Point mutants of a minibinder against a Planococcus SRPBCC family protein

The target was an SRPBCC family protein from Planococcus: MVKWKEQMIIDAPIEKVWNLFQDEQIQRIMPKVESHDLLEGENNATGAKHAQVYTEGKQQQRYIVETLSYVDEPDRKYRETAFEMGHMFKVRYAFSLKQESAQSTRFIYEGQNKGISVTGKMMLLAGSKKAARNTVLNFMNRVKQQAESENE

The starting binder, which served as the first template: SEKEEAERFLSYLKGAYGEPEAIQESLDLIFEVVDLLKKRYPGKTEEELQEMLYKVLKEEKEKIGPEFNFKKQAEILKKIKEALQ

Co-folded model of the target and the binder:
């Protein structure tokens, strides 16, 4: 099992940051997601299921993501998502936003990658913690850049 | 096949950890070693053999420490493969 939890301050109001985490906006922060189509439930709600197409280099993956929790309160936002990559890995991740000021937001990104199969567990043994952390921080910096952009 | 299905997961690992060639080689070697273990231990289930291999790899990771990576895992799997042939 590989876990992460990172946080940063984004110099933008919480509602502007939260807009990037809506189902209709997800490709802005996850540009490798080529499509994110509603299959079940409603956008931006607990229980929603989306068909996602993800591309890494020349490889393309298709899977179903489930929104396990969706909370939209004035001073607290939370979204937890899960999917399985075949029967080998289960991925669960959550975005938490807390208002720091009228013009700043605390962004917390946490998740886990769990081997379901023994083969999946063997492959996770060799994953570099440094490389995984860099990937997480690169994503969070993209969110920060998008949220702080004046050209929305 | 299980191998074809597993190959679709490599895109996730390659994006998350880098080293795409070593990741591919490690997966290929895992399947090869399990197949050889089936021949060597016909009375054991595939899951039992996979758990045996997992335990060996986990012990090697504990010995090597933070420098354990996909390249080192592939090297270990090659040695196990040679010993089984």
């Amino acid at each position: 099992m590989v876990k992460w939890k990172e946080q940063m301050i984004i110099d933008a109001p919480i509602e502007k940051v939260w807009n990037l985490f809506q189902d209709e906006q997800i490709q802005r922060i996850m540009p490798k997601v080529e499509s994110h189509d509603l299959l079940e439930g409603e956008n931006n709600a607990t229980g929603a299921k989306h068909a996602q197409v993800y591309t890494e280099g020349k490889q393309q993956q298709r899977y179903i993501v489930e929104t396990l929790s969706y909370v939209d309160e004035p001073d607290r936002k939370y979204r937890e998502t899960a999917f399985e990559m075949g029967h080998m890995f289960k991925v669960r991740y959550a975005f938490s936003l807390k208002q720091e000021s009228a013009q700043s937001t605390r962004f917390i990104y946490e998740g886990q990658n769990k081997g379901i199969s023994v083969t999946g567990k063997m492959m996770l043994l060799a994953g570099s913690k440094k490389a995984a952390r860099n990937t997480v921080l690169n994503f969070m910096n993209r969110v920060k850049q998008q949220a702080e952009s004046e050209n929305e | 096949s299980e191998k074809e299905e597993a190959e679709r997961f490599l895109s996730y690992l390659k994006g998350a950890y880098g080293e795409p060639e070593a990741i591919q080689e490690s997966l290929d070697l895992i399947f090869e070693v399990v197949d050889l273990l089936k021949k060597r231990y016909p009375g054991k289930t595939e899951e039992e053999l996979q758990e045996m291999l997992y335990k060996v790899l986990k012990e090697e990771k504990e010995k090597i420490g933070p420098e354990f990576n996909f390249k080192k895992q592939a090297e270990i799997l090659k040695k196990i493969k040679e010993a089984l042939q």

Every complex described here was modelled, so the structures and binding outcomes are predictions rather than measurements.

1. The mutant containing phenylalanine 68 to tyrosine was predicted to bind with unchanged tightness. Either ring, projecting from a binder loop, lay against target Leu125 and Ala126, and the added hydroxyl found no partner on the target. The template was kept.

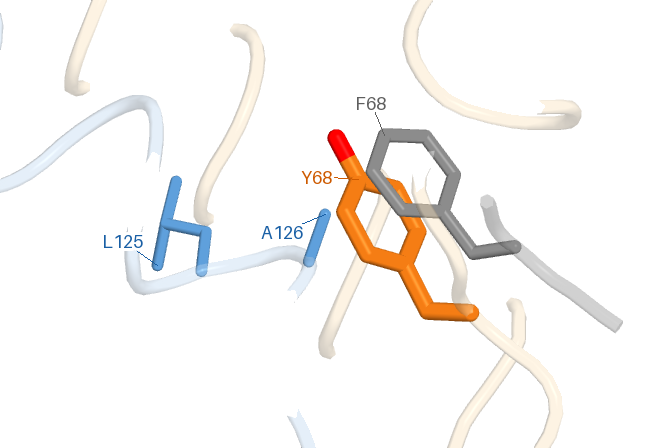
Phenylalanine 68 to tyrosine beside target Leu125 and Ala126, with the old side chain in gray, the new one in orange and target residues in blue. Throughout, dashed lines are the polar contacts of just the one model drawn; only those that persist from model to model count as bonds in the text.

2. Phenylalanine 70 to isoleucine, in helix 4, was a probable wash in the model. The ring had covered target Met123, Ala126 and Gly127, whereas isoleucine reached only Ala126. Helix 1 gained and lost contacts too, and a new hydrogen bond from binder Tyr17 to the backbone of target Met123 may have helped compensate. The template retained phenylalanine.

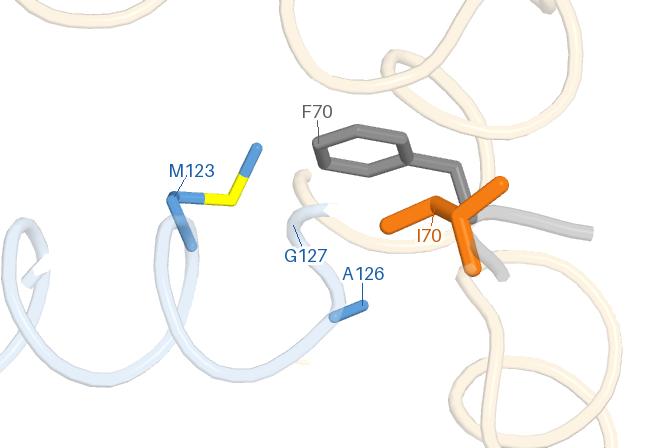
Phenylalanine 70 to isoleucine, with target Met123, Ala126 and Gly127.

3. Relative to the template, isoleucine 30 to alanine was predicted to bind worse, and it was dropped. From helix 2, isoleucine had rested on target Met122 and Met123. Alanine made no lasting contact, and binder Ser26 also came off target Met123, among other shifts. A methyl group was probably too short to bury these two hydrophobic side chains.

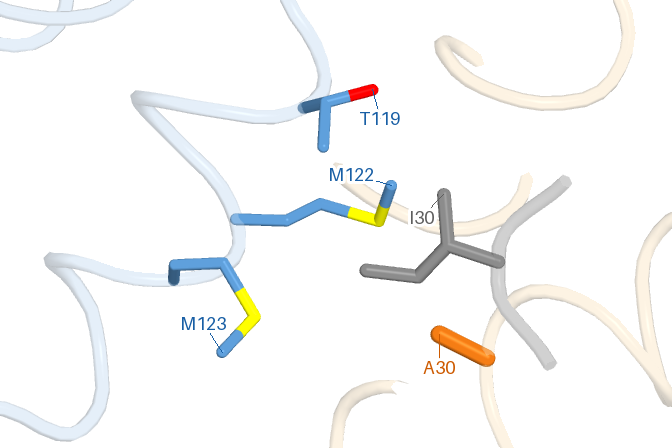
Isoleucine 30 to alanine, with target Thr119, Met122 and Met123.

4. Carrying tyrosine 17 to phenylalanine, the binder was unchanged in predicted binding. This helix 1 ring stayed on target Gly127 and Ala132 and also met Val2, while binder Phe9 exchanged some partners. The hydroxyl appeared dispensable, but the template stood.

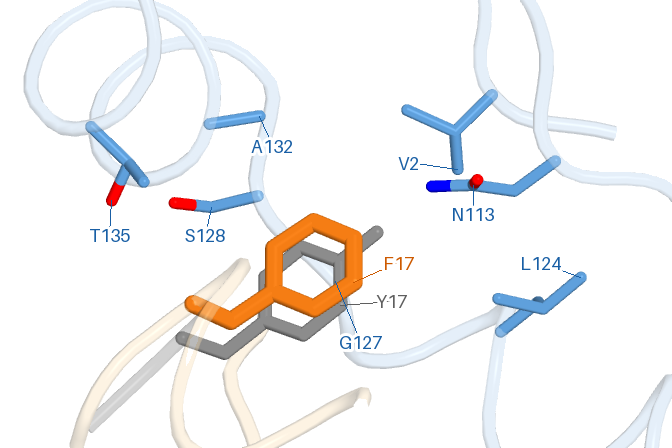
Tyrosine 17 to phenylalanine, with target residues including Val2, Gly127 and Ala132.

5. The sequence containing isoleucine 23 to valine bound about as tightly in the model, and was not adopted. Both side chains only grazed target Met123 from helix 2, so there was presumably little to lose by removing a carbon.

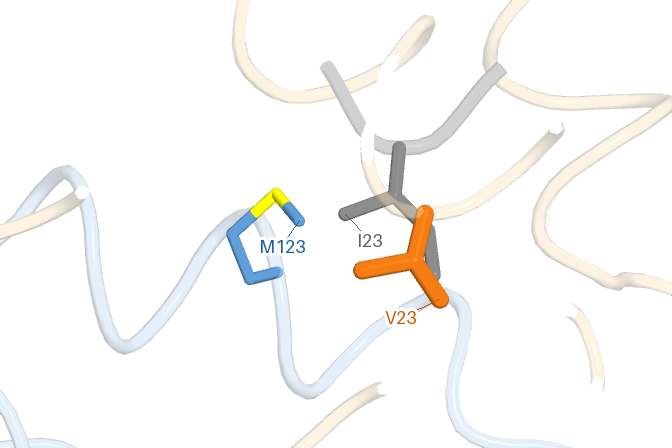
Isoleucine 23 to valine, with target Met123.

6. Glutamate 2 to aspartate was computed to make no real difference. The mutation shortened an acidic side chain at the start of helix 1, where neither version held a stable contact with the target. The template kept glutamate.

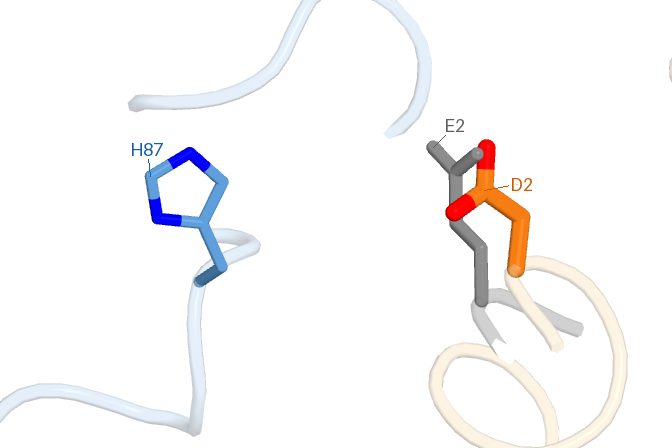
Glutamate 2 to aspartate, with target His87.

7. Compared with the template, arginine 8 to asparagine was expected to bind about the same, and it was set aside. This helix 1 residue made a backbone hydrogen bond to target Gln61, which survived the loss of the long, charged side chain.

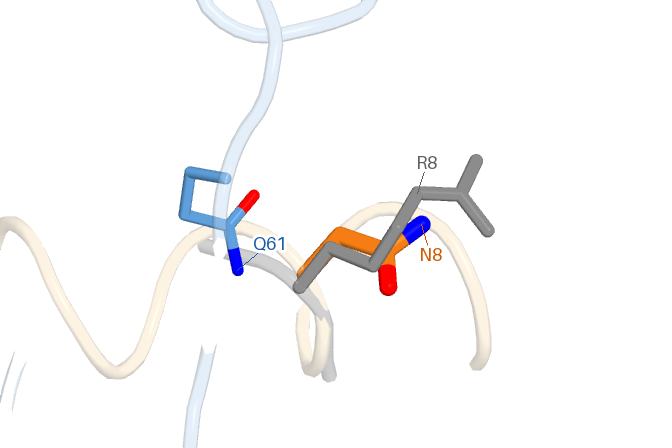
Arginine 8 to asparagine, with target Gln61.

8. With isoleucine 23 to tyrosine, modelled binding was unchanged, as was the template. Even this large ring only brushed target Met123 and Gly127, suggesting a peripheral position. Elsewhere, binder Tyr12 lost its packing against target Val91 and Asn113, while binder Tyr17 traded target Gly127 for Asn113, at no apparent net cost.

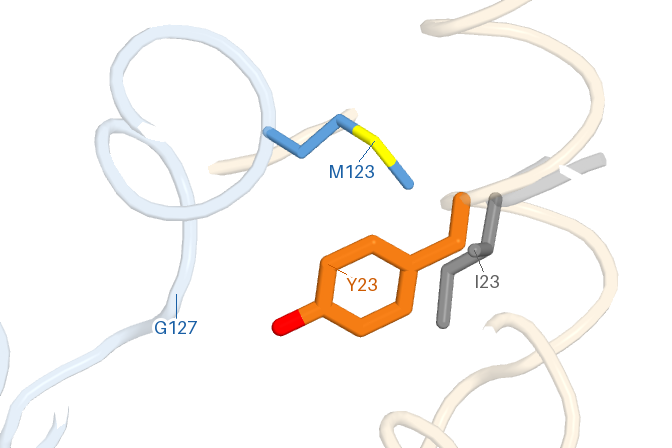
Isoleucine 23 to tyrosine, with target Met123 and Gly127.

9. The mutant containing arginine 8 to leucine was predicted to hold the target about as tightly as the template, which stayed in place. The backbone hydrogen bond to target Gln61 persisted again. Charged, polar and hydrophobic residues had now fared alike here, as one would expect of a main-chain contact.

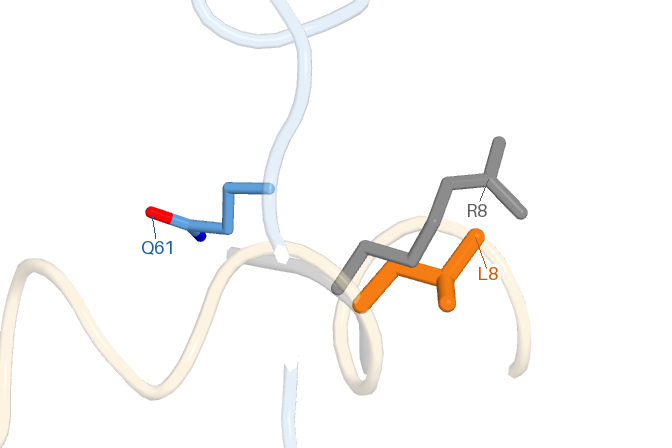
Arginine 8 to leucine, with target Gln61.

10. Serine 26 to tryptophan, in helix 2, was a predicted impairment and was not kept. Serine had touched target Met123, and the indole extended to Met122 as well. However, binder Tyr12 lost its packing on target Val91 and Asn113 and its hydrogen bond to Asn113, although binder Glu2 gained a bond to the backbone of target Thr119. The bulky ring may have disturbed the seating of helix 1. Since mutant 8 had tolerated the same loss of packing, the missing hydrogen bond or crowding was the likelier cause.

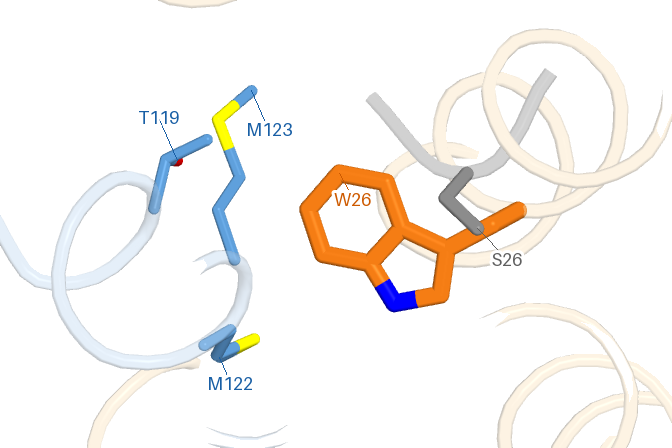
Serine 26 to tryptophan, with target Thr119, Met122 and Met123.

11. Relative to the template, leucine 13 to methionine probably bound the same, according to the model. The flexible thioether preserved leucine's hydrophobic contacts from helix 1 to target Phe89 and Met123, and binder Tyr17 picked up target Leu124. A similar nonpolar volume seemed to serve equally well, and leucine remained.

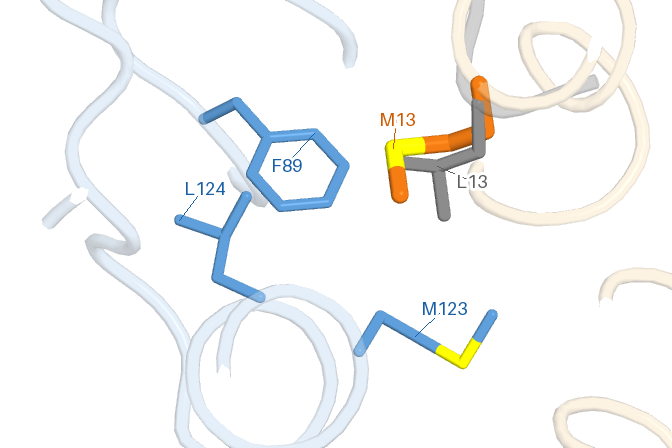
Leucine 13 to methionine, with target Phe89, Met123 and Leu124.

12. Carrying tyrosine 54 to valine, the binder was impaired in predicted binding. From helix 3, the tyrosine had spread across Val118, Lys121, Met122 and Leu125, on successive turns of a target helix. Valine retained only Met122, presumably because a short, branched side chain could not span that surface. The template kept its tyrosine.

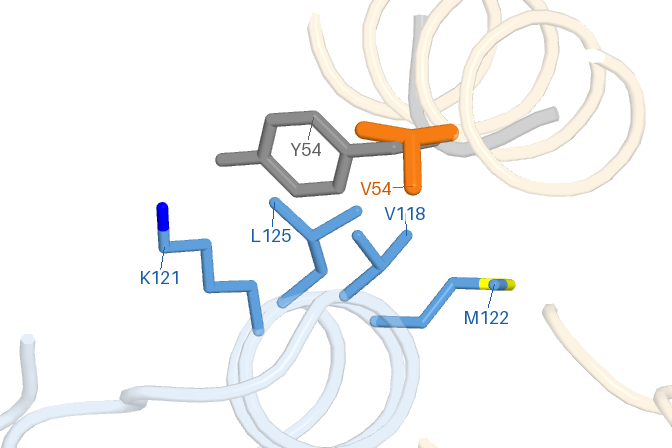
Binder tyrosine 54 to valine, with target Val118, Lys121, Met122 and Leu125.

13. The sequence containing alanine 16 to methionine was predicted to bind more tightly and became the template. Alanine, in helix 1, had offered only a backbone hydrogen bond to target Thr135. Methionine kept that bond and laid its side chain against target Trp4, Ala132 and Thr135. Sulfur and methylene groups suit an aromatic neighbour, and burying this patch probably outweighed the accompanying loss of contact between binder Phe9 and target Met88 and Phe89.

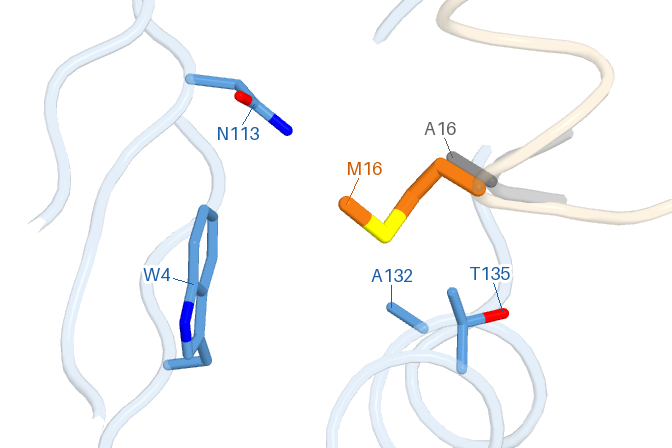
Alanine 16 to methionine, with target Trp4, Asn113, Ala132 and Thr135.

14. Serine 11 to isoleucine, on the new template, was a probable wash by prediction. Serine had touched target Glu56 and Gln61 from helix 1, and isoleucine added target Tyr54, Gln59 and Gln60. This surface is largely polar, which may be why covering more of it with hydrocarbon brought no benefit. Serine was retained.

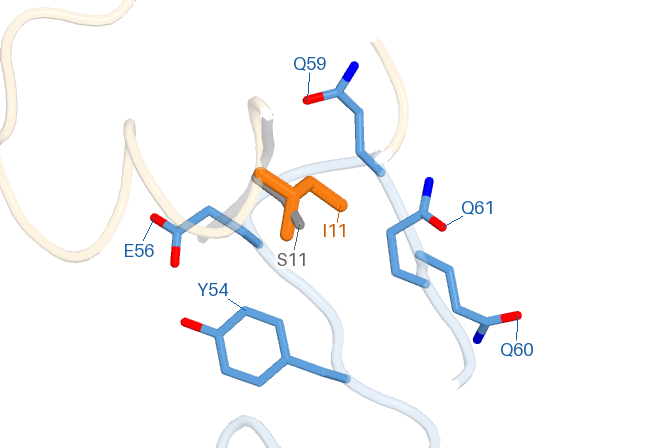
Serine 11 to isoleucine, with target Tyr54, Glu56, Gln59, Gln60 and Gln61.

15. Against the template, glutamate 7 to aspartate was expected to bind about the same. Glutamate, in helix 1, had merely skimmed target Gln59 and Gln61, and the shorter acid skimmed Gln59 alone. Binder Tyr12 gained a contact with target Phe83 without evident effect, and the mutation was not carried forward.

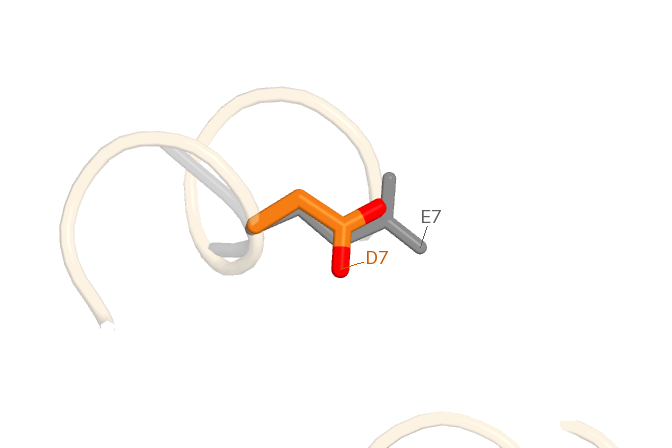
Glutamate 7 to aspartate, with no target residue near enough to be drawn.

16. Carrying phenylalanine 9 to serine, the binder was improved in predicted binding and replaced the template. The ring, in helix 1, had rested on target Met85 and Gly86, where a strand runs into a loop. Serine fitted against target Met85 and Met88 and formed a hydrogen bond to the Met85 backbone. Binder Lys14 also gained a hydrogen bond to target Gln59, binder Glu51 a salt bridge with target Lys121, and binder Tyr12 a contact with target Phe83, while binder Ser11 left target Glu56. A small hydroxyl probably suited the backbone here better than a bulky ring, though the wider adjustments may have contributed.

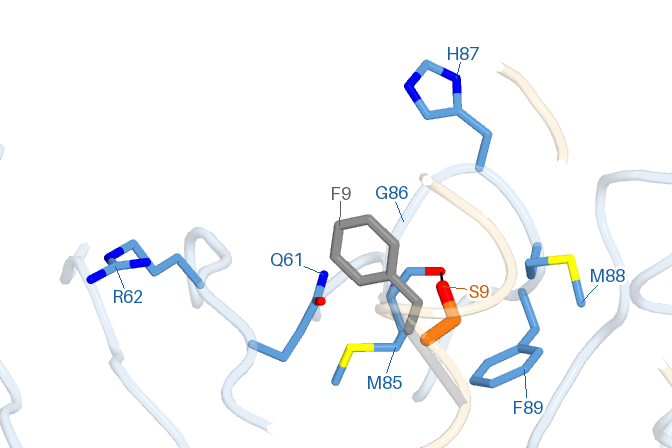
Phenylalanine 9 to serine, with target residues including Met85, Gly86 and Met88.

The best design combined alanine 16 to methionine with phenylalanine 9 to serine, and was predicted to bind far better than the start: SEKEEAERSLSYLKGMYGEPEAIQESLDLIFEVVDLLKKRYPGKTEEELQEMLYKVLKEEKEKIGPEFNFKKQAEILKKIKEALQ

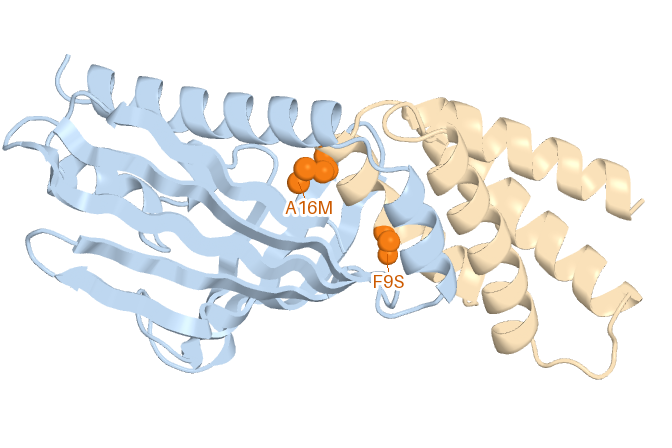
The final complex, with the target in pale blue, the binder in pale orange and the mutated side chains, Ser9 and Met16, as orange spheres.

Taken together, the predictions favored broad hydrophobic cover of the target helix from Val118 to Ala126. That called for a large side chain such as tyrosine at binder position 54 and a substantial aliphatic one such as isoleucine at 30. Around them, binder Leu27, Leu53 and Leu57 met target Met122 or Met123, and binder Glu51 paired with target Lys121, although these positions were never varied.

Along binder helix 1, the predictions favored a long, nonpolar residue at 16 to reach target Trp4, and a small hydrogen-bonding one at 9 to meet the backbone of target Met85. Between them, binder Tyr12 and its hydrogen bond to target Asn113 looked worth preserving, on indirect evidence. Binder positions 2, 7, 8, 11 and 23 were indifferent to the mutations tried, and 13, 17, 68 and 70 each accepted another hydrophobic or aromatic residue. The models disfavored small side chains at 30 and 54, and the bulk of tryptophan at 26, even though it touched more of the target than serine did.